# Nanobody variants against a Bacillus recombinase

The target was a resolvase/invertase-type recombinase catalytic domain-containing protein from Bacillus.

Target sequence: MIYGYVRKSSEIQKPMLLKNIEELNQAGAEKVYCEIASESSEEKQALNELIAGLKSGDEVYLLGFNHLSRNESEVKSILEEIKARGAETKVLTK

Starting nanobody, numbered sequentially rather than by an antibody scheme: EVQLVESGGGLVQPGGSLTLSCAASGSTLRFSEFAWYRQAPGKKRELVAGITLGGSTDYMDSVKGRFTISRDNAKNSVYLQMNSLRAEDTAVYYCAADLRKSERINVYYWGQGTLVTVSS

Folding the sequences together gives this model.
Amino acid sequence: MIYGYVRKSSEIQKPMLLKNIEELNQAGAEKVYCEIASESSEEKQALNELIAGLKSGDEVYLLGFNHLSRNESEVKSILEEIKARGAETKVLTK
Amino acid sequence: EVQLVESGGGLVQPGGSLTLSCAASGSTLRFSEFAWYRQAPGKKRELVAGITLGGSTDYMDSVKGRFTISRDNAKNSVYLQMNSLRAEDTAVYYCAADLRKSERINVYYWGQGTLVTVSS
Repeated sequence: MIYGYVRKSSEIQKPMLLKNIEELNQAGAEKVYCEIASESSEEKQALNELIAGLKSGDEVYLLGFNHLSRNESEVKSILEEIKARGAETKVLTK
Repeated sequence: EVQLVESGGGLVQPGGSLTLSCAASGSTLRFSEFAWYRQAPGKKRELVAGITLGGSTDYMDSVKGRFTISRDNAKNSVYLQMNSLRAEDTAVYYCAADLRKSERINVYYWGQGTLVTVSS
């Protein structure tokens, strides 16, 4: 299955959020997880649920790696966990 | 697993009517919003109509007064009544649903689409 993931601030306006989600769907994401989160790992519940359900051959589409975390070492750890489950990550270029 | 299944598409003459249906299954939670999108060949997908859990609706300008979105919350279903159809309404119509899992988490789903052809 191809998943999308969007992390948003509480201030994002709905038309821009919908445009981002539609971009992921147009690229091939069949299901898009969206959550309002800060930099705290506790506030990435949707990402953790997405990762926990990954199966070999699944893909995760992102608009940018910063959606996983603003911390580069945390991004690397998350990407390794996704790969360990047999899934791949794709960042959509503009 | 959540699945959205559209039905009711087909061939219709200009000025005719169709009712599209979309049944959502695989969740015990109610969907916060349903929407209909459409995509003509070679064009980008566009939002046609949306409806909230509370019944508030929104429409693209070109379909206002001709199309009516409605929902049946007991059946997790959404409908699009299309009247006064025009050739420009020819497209694949997609049902979409927004599942609110918590205050901070939404999951968006799309169906496979149903073809509507309006031909003179």

All structures and mutation effects here came from computation, not from laboratory measurement.

## Round 1: K101H, V107F and Y108V

These mutations all fell in the nanobody's CDR3 loop. In the starting design, which served as the first reference, K101 formed a salt bridge with target E49, and V107 lay against target K31 and Y33. Y108 touched target I21 and C34 while its backbone hydrogen-bonded to that of target V32.

The combination was predicted to weaken binding and was dropped. The variant could not be placed reliably on the target. Shrinking the tyrosine to valine may have cost hydrophobic contact, but the three effects could not be separated.

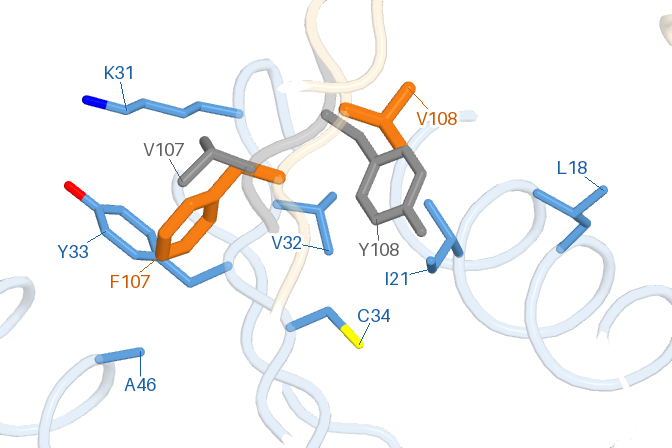
Y108V and V107F overlaid on the reference pose near target I21, K31, Y33 and C34, with old side chains in gray, new ones in orange and target residues in blue. These views use one predicted model apiece and draw its polar contacts as dashes; the description keeps to bonds found in a majority of the models.

## Round 2: E33Q, R104V and Y109Q

Nanobody E33, in CDR1, only grazed target K14. In CDR3, R104 rested on target I36, hydrogen-bonded to its backbone and formed a salt bridge with target E43, while Y109 leaned on target K31.

This variant was a poorer predicted binder, so the starting design stayed the reference. No dependable binding pose emerged. Losing the arginine's polar contacts or the tyrosine's broad ring could each have contributed.

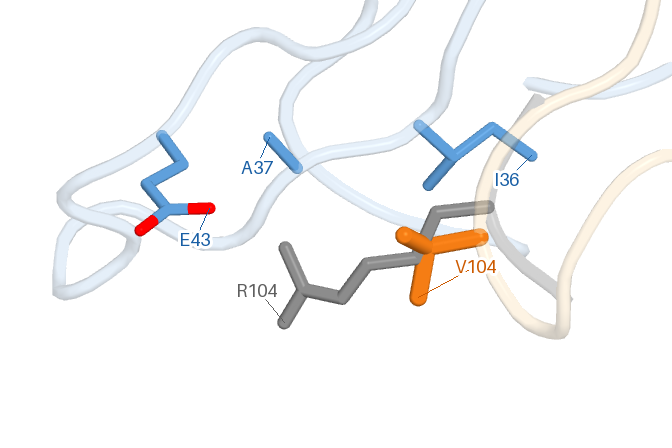
R104V beside target I36, A37 and E43.

## Round 3: L53S, N106S and V107I

L53, in CDR2, had no consistent contact with the target. In CDR3, N106 made a backbone-to-backbone hydrogen bond with target C34, and V107 sat against target K31 and Y33.

Together the mutations were predicted to strengthen binding, and the variant became the reference. S106 kept the backbone bond, and I107 touched the same residues as the valine had. Elsewhere, framework R45 gained a backbone hydrogen bond to target Q26, and nanobody R100 came close to target K14, a potentially repulsive pairing of positive charges. Isoleucine's extra carbon may have filled the space beside target Y33 better, though no single mutation could be credited.

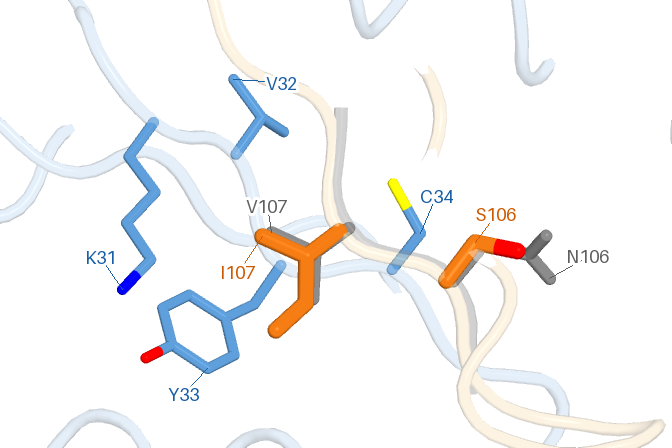
V107I and N106S along target K31, V32, Y33 and C34.

## Round 4: I105F

I105, in CDR3, lay against Q45 and A46 on a target helix. Phenylalanine kept the position hydrophobic but made it larger and aromatic.

The result was expected to be a stronger binder and took over as the reference. F105 retained the helix contacts and also reached target Y33 and E49. The ring probably helped by spanning the gap between the helix and the strand carrying Y33.

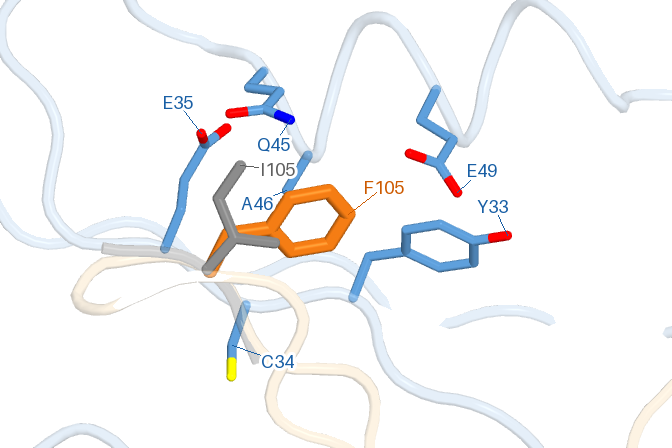
I105F among target Y33, Q45, A46 and E49.

## Round 5: R104V

This time R104V was made alone. In the reference, R104 paired its backbone with that of target I36 and also rested against that residue.

Binding was predicted to weaken sharply, and arginine was retained. V104 preserved both interactions, so the contacts did not explain the loss. One possibility is that a positive charge suited this acidic neighborhood, where the arginine had reached target E43 in the starting design.

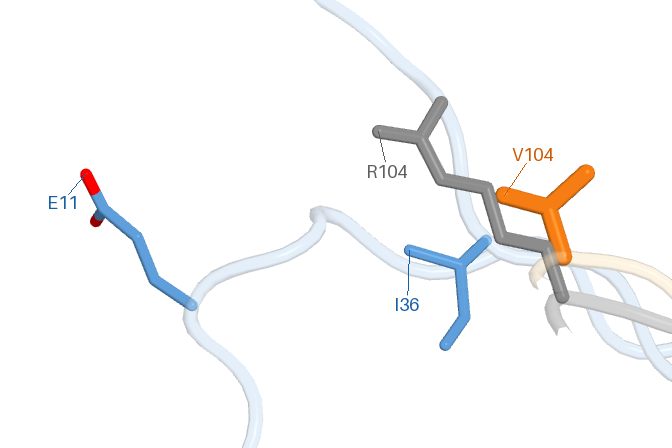
R104V with target E11 and I36.

## Round 6: F105V

The ring of F105 touched target Y33, Q45, A46 and E49. Valine put a short, branched hydrophobic group in its place.

This made a poorer predicted binder, and the reference stood. V105 reached only target Q45 and A46, much as the original isoleucine had. It was apparently too short to link the helix to the strand.

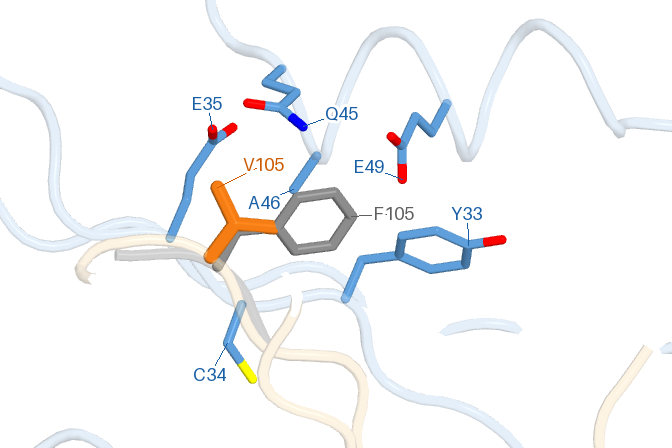
F105V facing target Y33, Q45, A46 and E49.

## Round 7: F105M

Methionine, long and flexible, was next to replace F105 between target Y33 and the helix residues Q45, A46 and E49.

The variant was expected to be a weaker binder and was set aside. M105 held on to the helix residues, including E49, but missed target Y33. That suggested length and hydrophobicity were not enough, and that contact between the aromatic rings was part of phenylalanine's advantage.

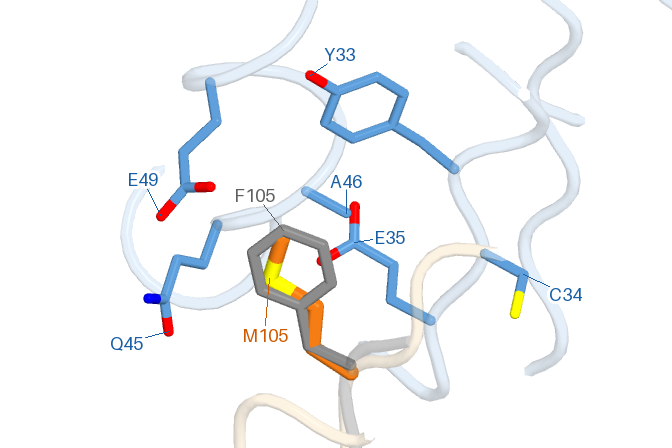
F105M near target Y33, Q45, A46 and E49.

## Round 8: I107E

In the reference, I107 lay against the ring of target Y33. Glutamate introduced a negative charge there.

The mutation was predicted to weaken binding greatly and was not kept. The modelled complex had no well-defined arrangement. Although nearby target K31 might seem a natural partner for an acid, the likely cost of losing hydrophobic contact and partly burying a carboxylate appeared to outweigh any attraction.

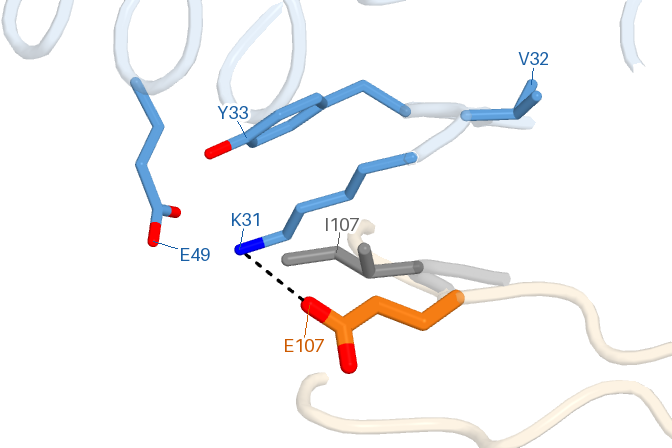
I107E next to target K31, V32, Y33 and E49.

## Round 9: E103N, I107T and Y109G

Of these CDR3 residues, E103 made no lasting target contact, I107 touched target Y33, and Y109 lay along target K31.

The triple mutant was a far poorer predicted binder, leaving the reference unchanged. Its position on the target was too uncertain to assign contacts. Threonine added polarity at 107, while glycine removed the side chain at 109 and could have loosened the backbone. Either might have hurt, and an effect of E103N could not be excluded.

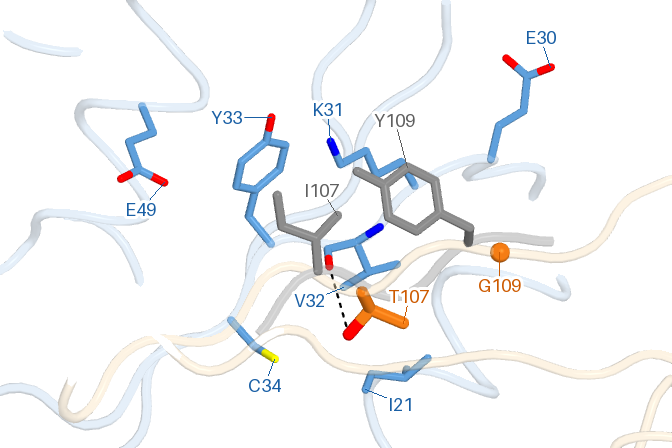
I107T and Y109G by target E30, K31, V32 and Y33.

## Round 10: S106L

S106 met the target through a main-chain hydrogen bond with C34. Leucine added hydrophobic bulk at this position.

Weaker binding was predicted, so serine stayed. L106 kept the bond and added packing against target C34. However, nanobody Y108 traded its contact with target C34 for one with L18, and framework W110 lost its hydrogen bond to target N25 and its contact with target V32. The leucine seemed to have gained its own contact by crowding its neighbors.

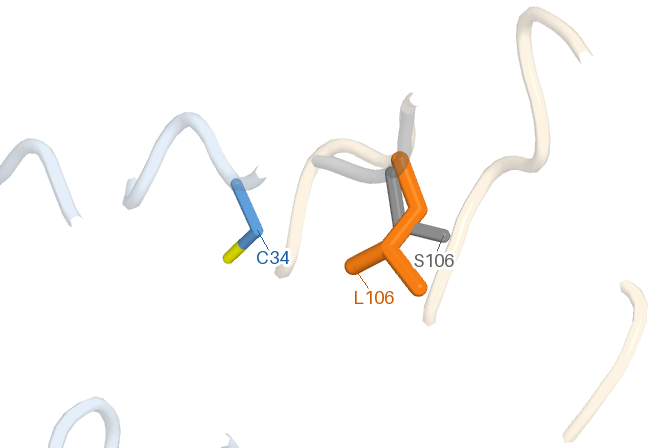
S106L opposite target C34.

## Round 11: Y108F

Y108 sat against target I21 and C34, with its backbone bonded to that of target V32. Phenylalanine removed only the hydroxyl group.

The variant was expected to be a much weaker binder and was discarded. F108 kept those contacts and also touched target L18, but the framework hydrogen bonds from Y37 to target E22 and from R45 to target Q26 disappeared. The hydroxyl may have helped seat the nanobody, though it had no identified partner, and the local contacts did not account for so large a drop.

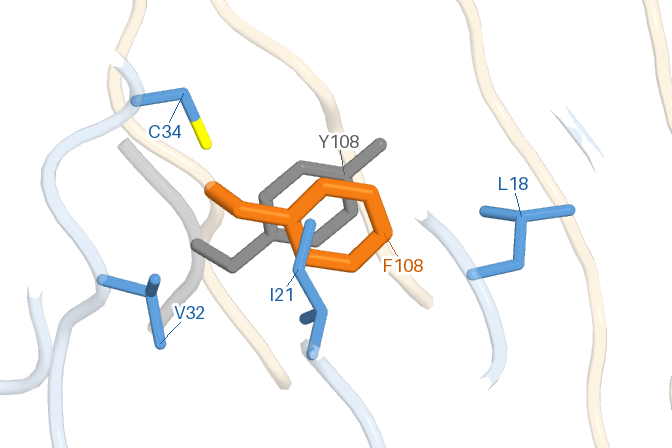
Y108F amid target L18, I21, V32 and C34.

## Round 12: F105T

Threonine, small and polar, replaced the ring that contacted target Y33, Q45, A46 and E49.

This was predicted to weaken binding severely, and F105 was kept. T105 touched only target E35 and A46, and nanobody W110 lost its hydrogen bond to target N25. Since the similarly sized valine had done less harm, the hydroxyl probably added a penalty on top of the lost reach.

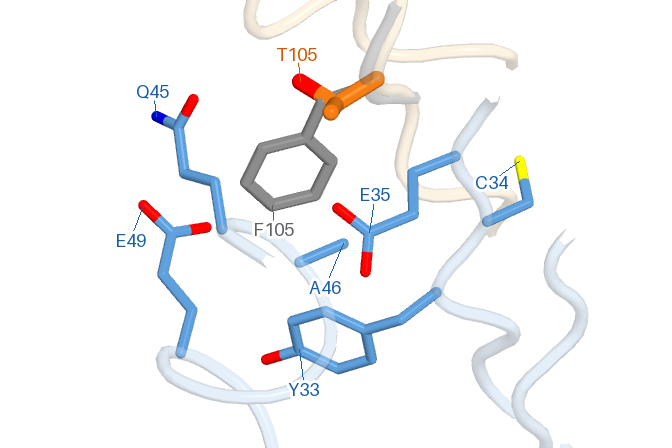
F105T with target Y33, E35, Q45, A46 and E49.

## Round 13: Y108L

Leucine offered a smaller, nonaromatic alternative to Y108, which contacted target I21 and C34 and paired with the backbone of target V32.

The outcome was a much poorer predicted binder, which was not carried forward. No trustworthy pose was found. Taken with Y108F, this implied that hydrophobicity alone did not satisfy the site, and that tyrosine's full shape, hydroxyl included, mattered.

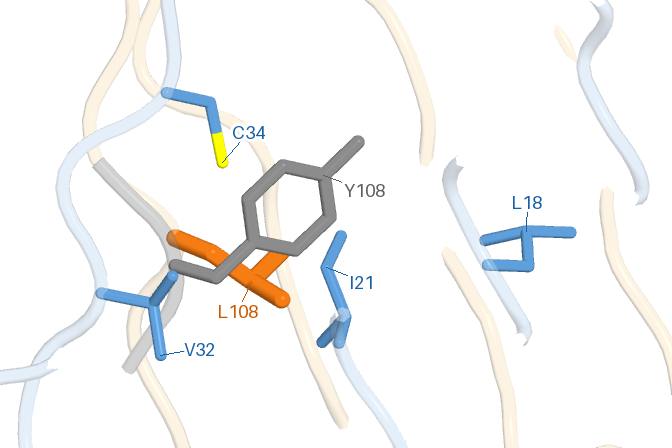
Y108L beside target L18, I21, V32 and C34.

## Round 14: K101R, R104G and F105Y

K101 formed the salt bridge with target E49, and R104 lay on target I36 with their backbones hydrogen-bonded. F105 contacted target Y33, Q45, A46 and E49.

The set was predicted to weaken binding substantially, so the reference held. The variant had no convincing placement on the target. R104G was a plausible cause, given the earlier R104V result and glycine's flexibility. Neither K101R nor F105Y was tried alone, so their effects remained unknown.

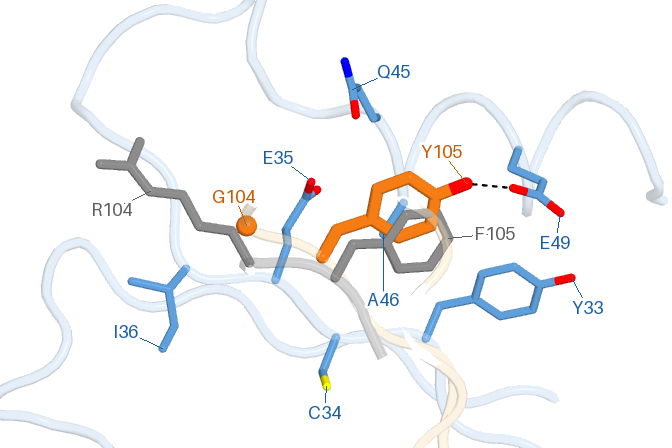
F105Y and R104G near target Y33, I36, Q45, A46 and E49.

## Round 15: D98E

D98, near the start of CDR3, had no persistent contact with the target. Glutamate kept its charge and lengthened the side chain by one carbon.

This variant was a better predicted binder and became the reference. E98 made no persistent target contact either, so the contacts offered no explanation. An indirect effect on the shape of the loop was possible but unproven.

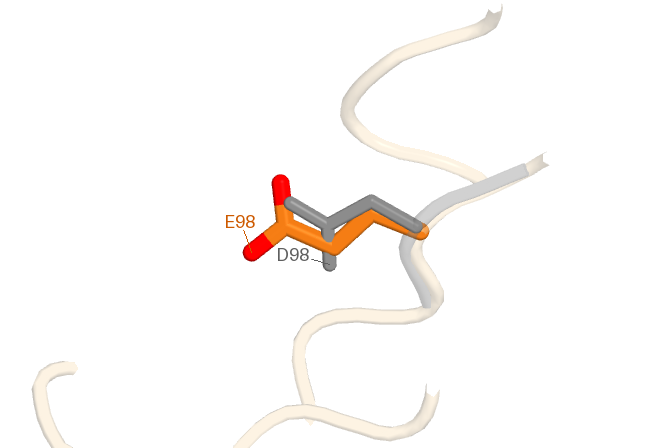
D98E, with no target residue close enough to be drawn.

## Round 16: S32D, R104D and Y108F

Nanobody S32, in CDR1, did not regularly touch the target. R104 rested on target I36 and hydrogen-bonded to its backbone through both main chain and side chain. Y108 contacted target L18, I21 and C34 and paired with the backbone of target V32.

A far weaker binder was expected from this combination, and it was dropped. D32 still had no regular contact, and F108 kept the tyrosine's partners, this time without the framework losses of round 11. D104 kept the packing and backbone pairing but lost the side-chain hydrogen bond. Charge reversal near acidic target residues and removal of the hydroxyl both fitted earlier results, though their shares could not be separated.

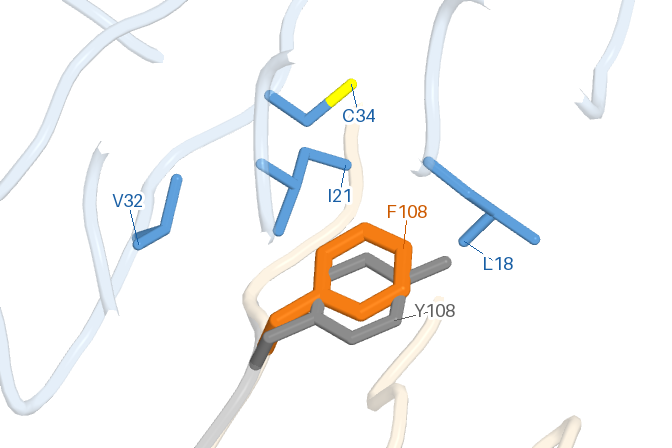
Y108F shown with target L18, I21, V32 and C34.

## The best-ranked design

The round 15 variant ranked highest, carrying L53S, D98E, I105F, N106S and V107I. It was a far better predicted binder than the starting design, and its interface was modelled with confidence.

Final sequence: EVQLVESGGGLVQPGGSLTLSCAASGSTLRFSEFAWYRQAPGKKRELVAGITSGGSTDYMDSVKGRFTISRDNAKNSVYLQMNSLRAEDTAVYYCAAELRKSERFSIYYWGQGTLVTVSS

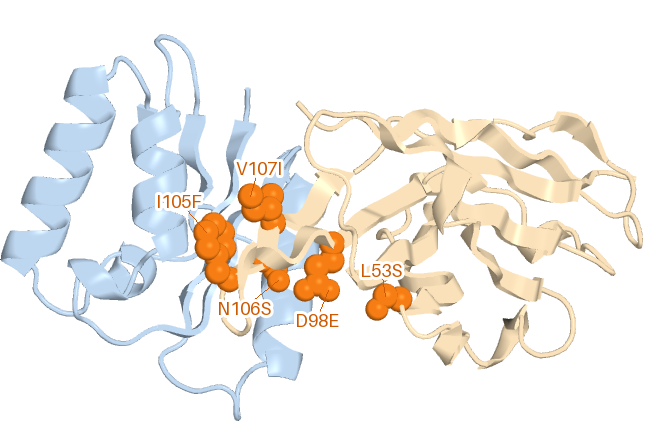
The whole final complex, with the target in pale blue, the nanobody in pale orange and the side chains that differ from the start as orange spheres.

## What this target wants from a binder

The predictions favored a CDR3 running along the target's strand, with the backbones of nanobody residues 104, 106 and 108 bonded to target I36, C34 and V32. Several poorer variants kept those bonds, so the side chains mattered too.

Arginine was preferred at 104, against target I36, and phenylalanine at 105, where it linked target Y33 to the helix bearing Q45, A46 and E49. Position 106 did better with a small serine than with leucine. Position 107 suited a hydrophobic residue such as isoleucine beside target K31 and Y33, and 108 favored tyrosine against target L18, I21 and C34. Glutamate beat aspartate at 98 for reasons that remained unclear.

Around this core, K101 paired with target E49, Y109 lay on target K31, and framework Y37, R45 and W110 engaged the target helix at E22, N25 and Q26. None of these nanobody residues was mutated alone, so their importance was inferred mainly from the modelled contacts.

The predictions argued against replacing the arginine at 104, using a nonaromatic or small polar residue at 105, adding bulk at 106, placing an acid at 107, or exchanging the tyrosine at 108, even for phenylalanine.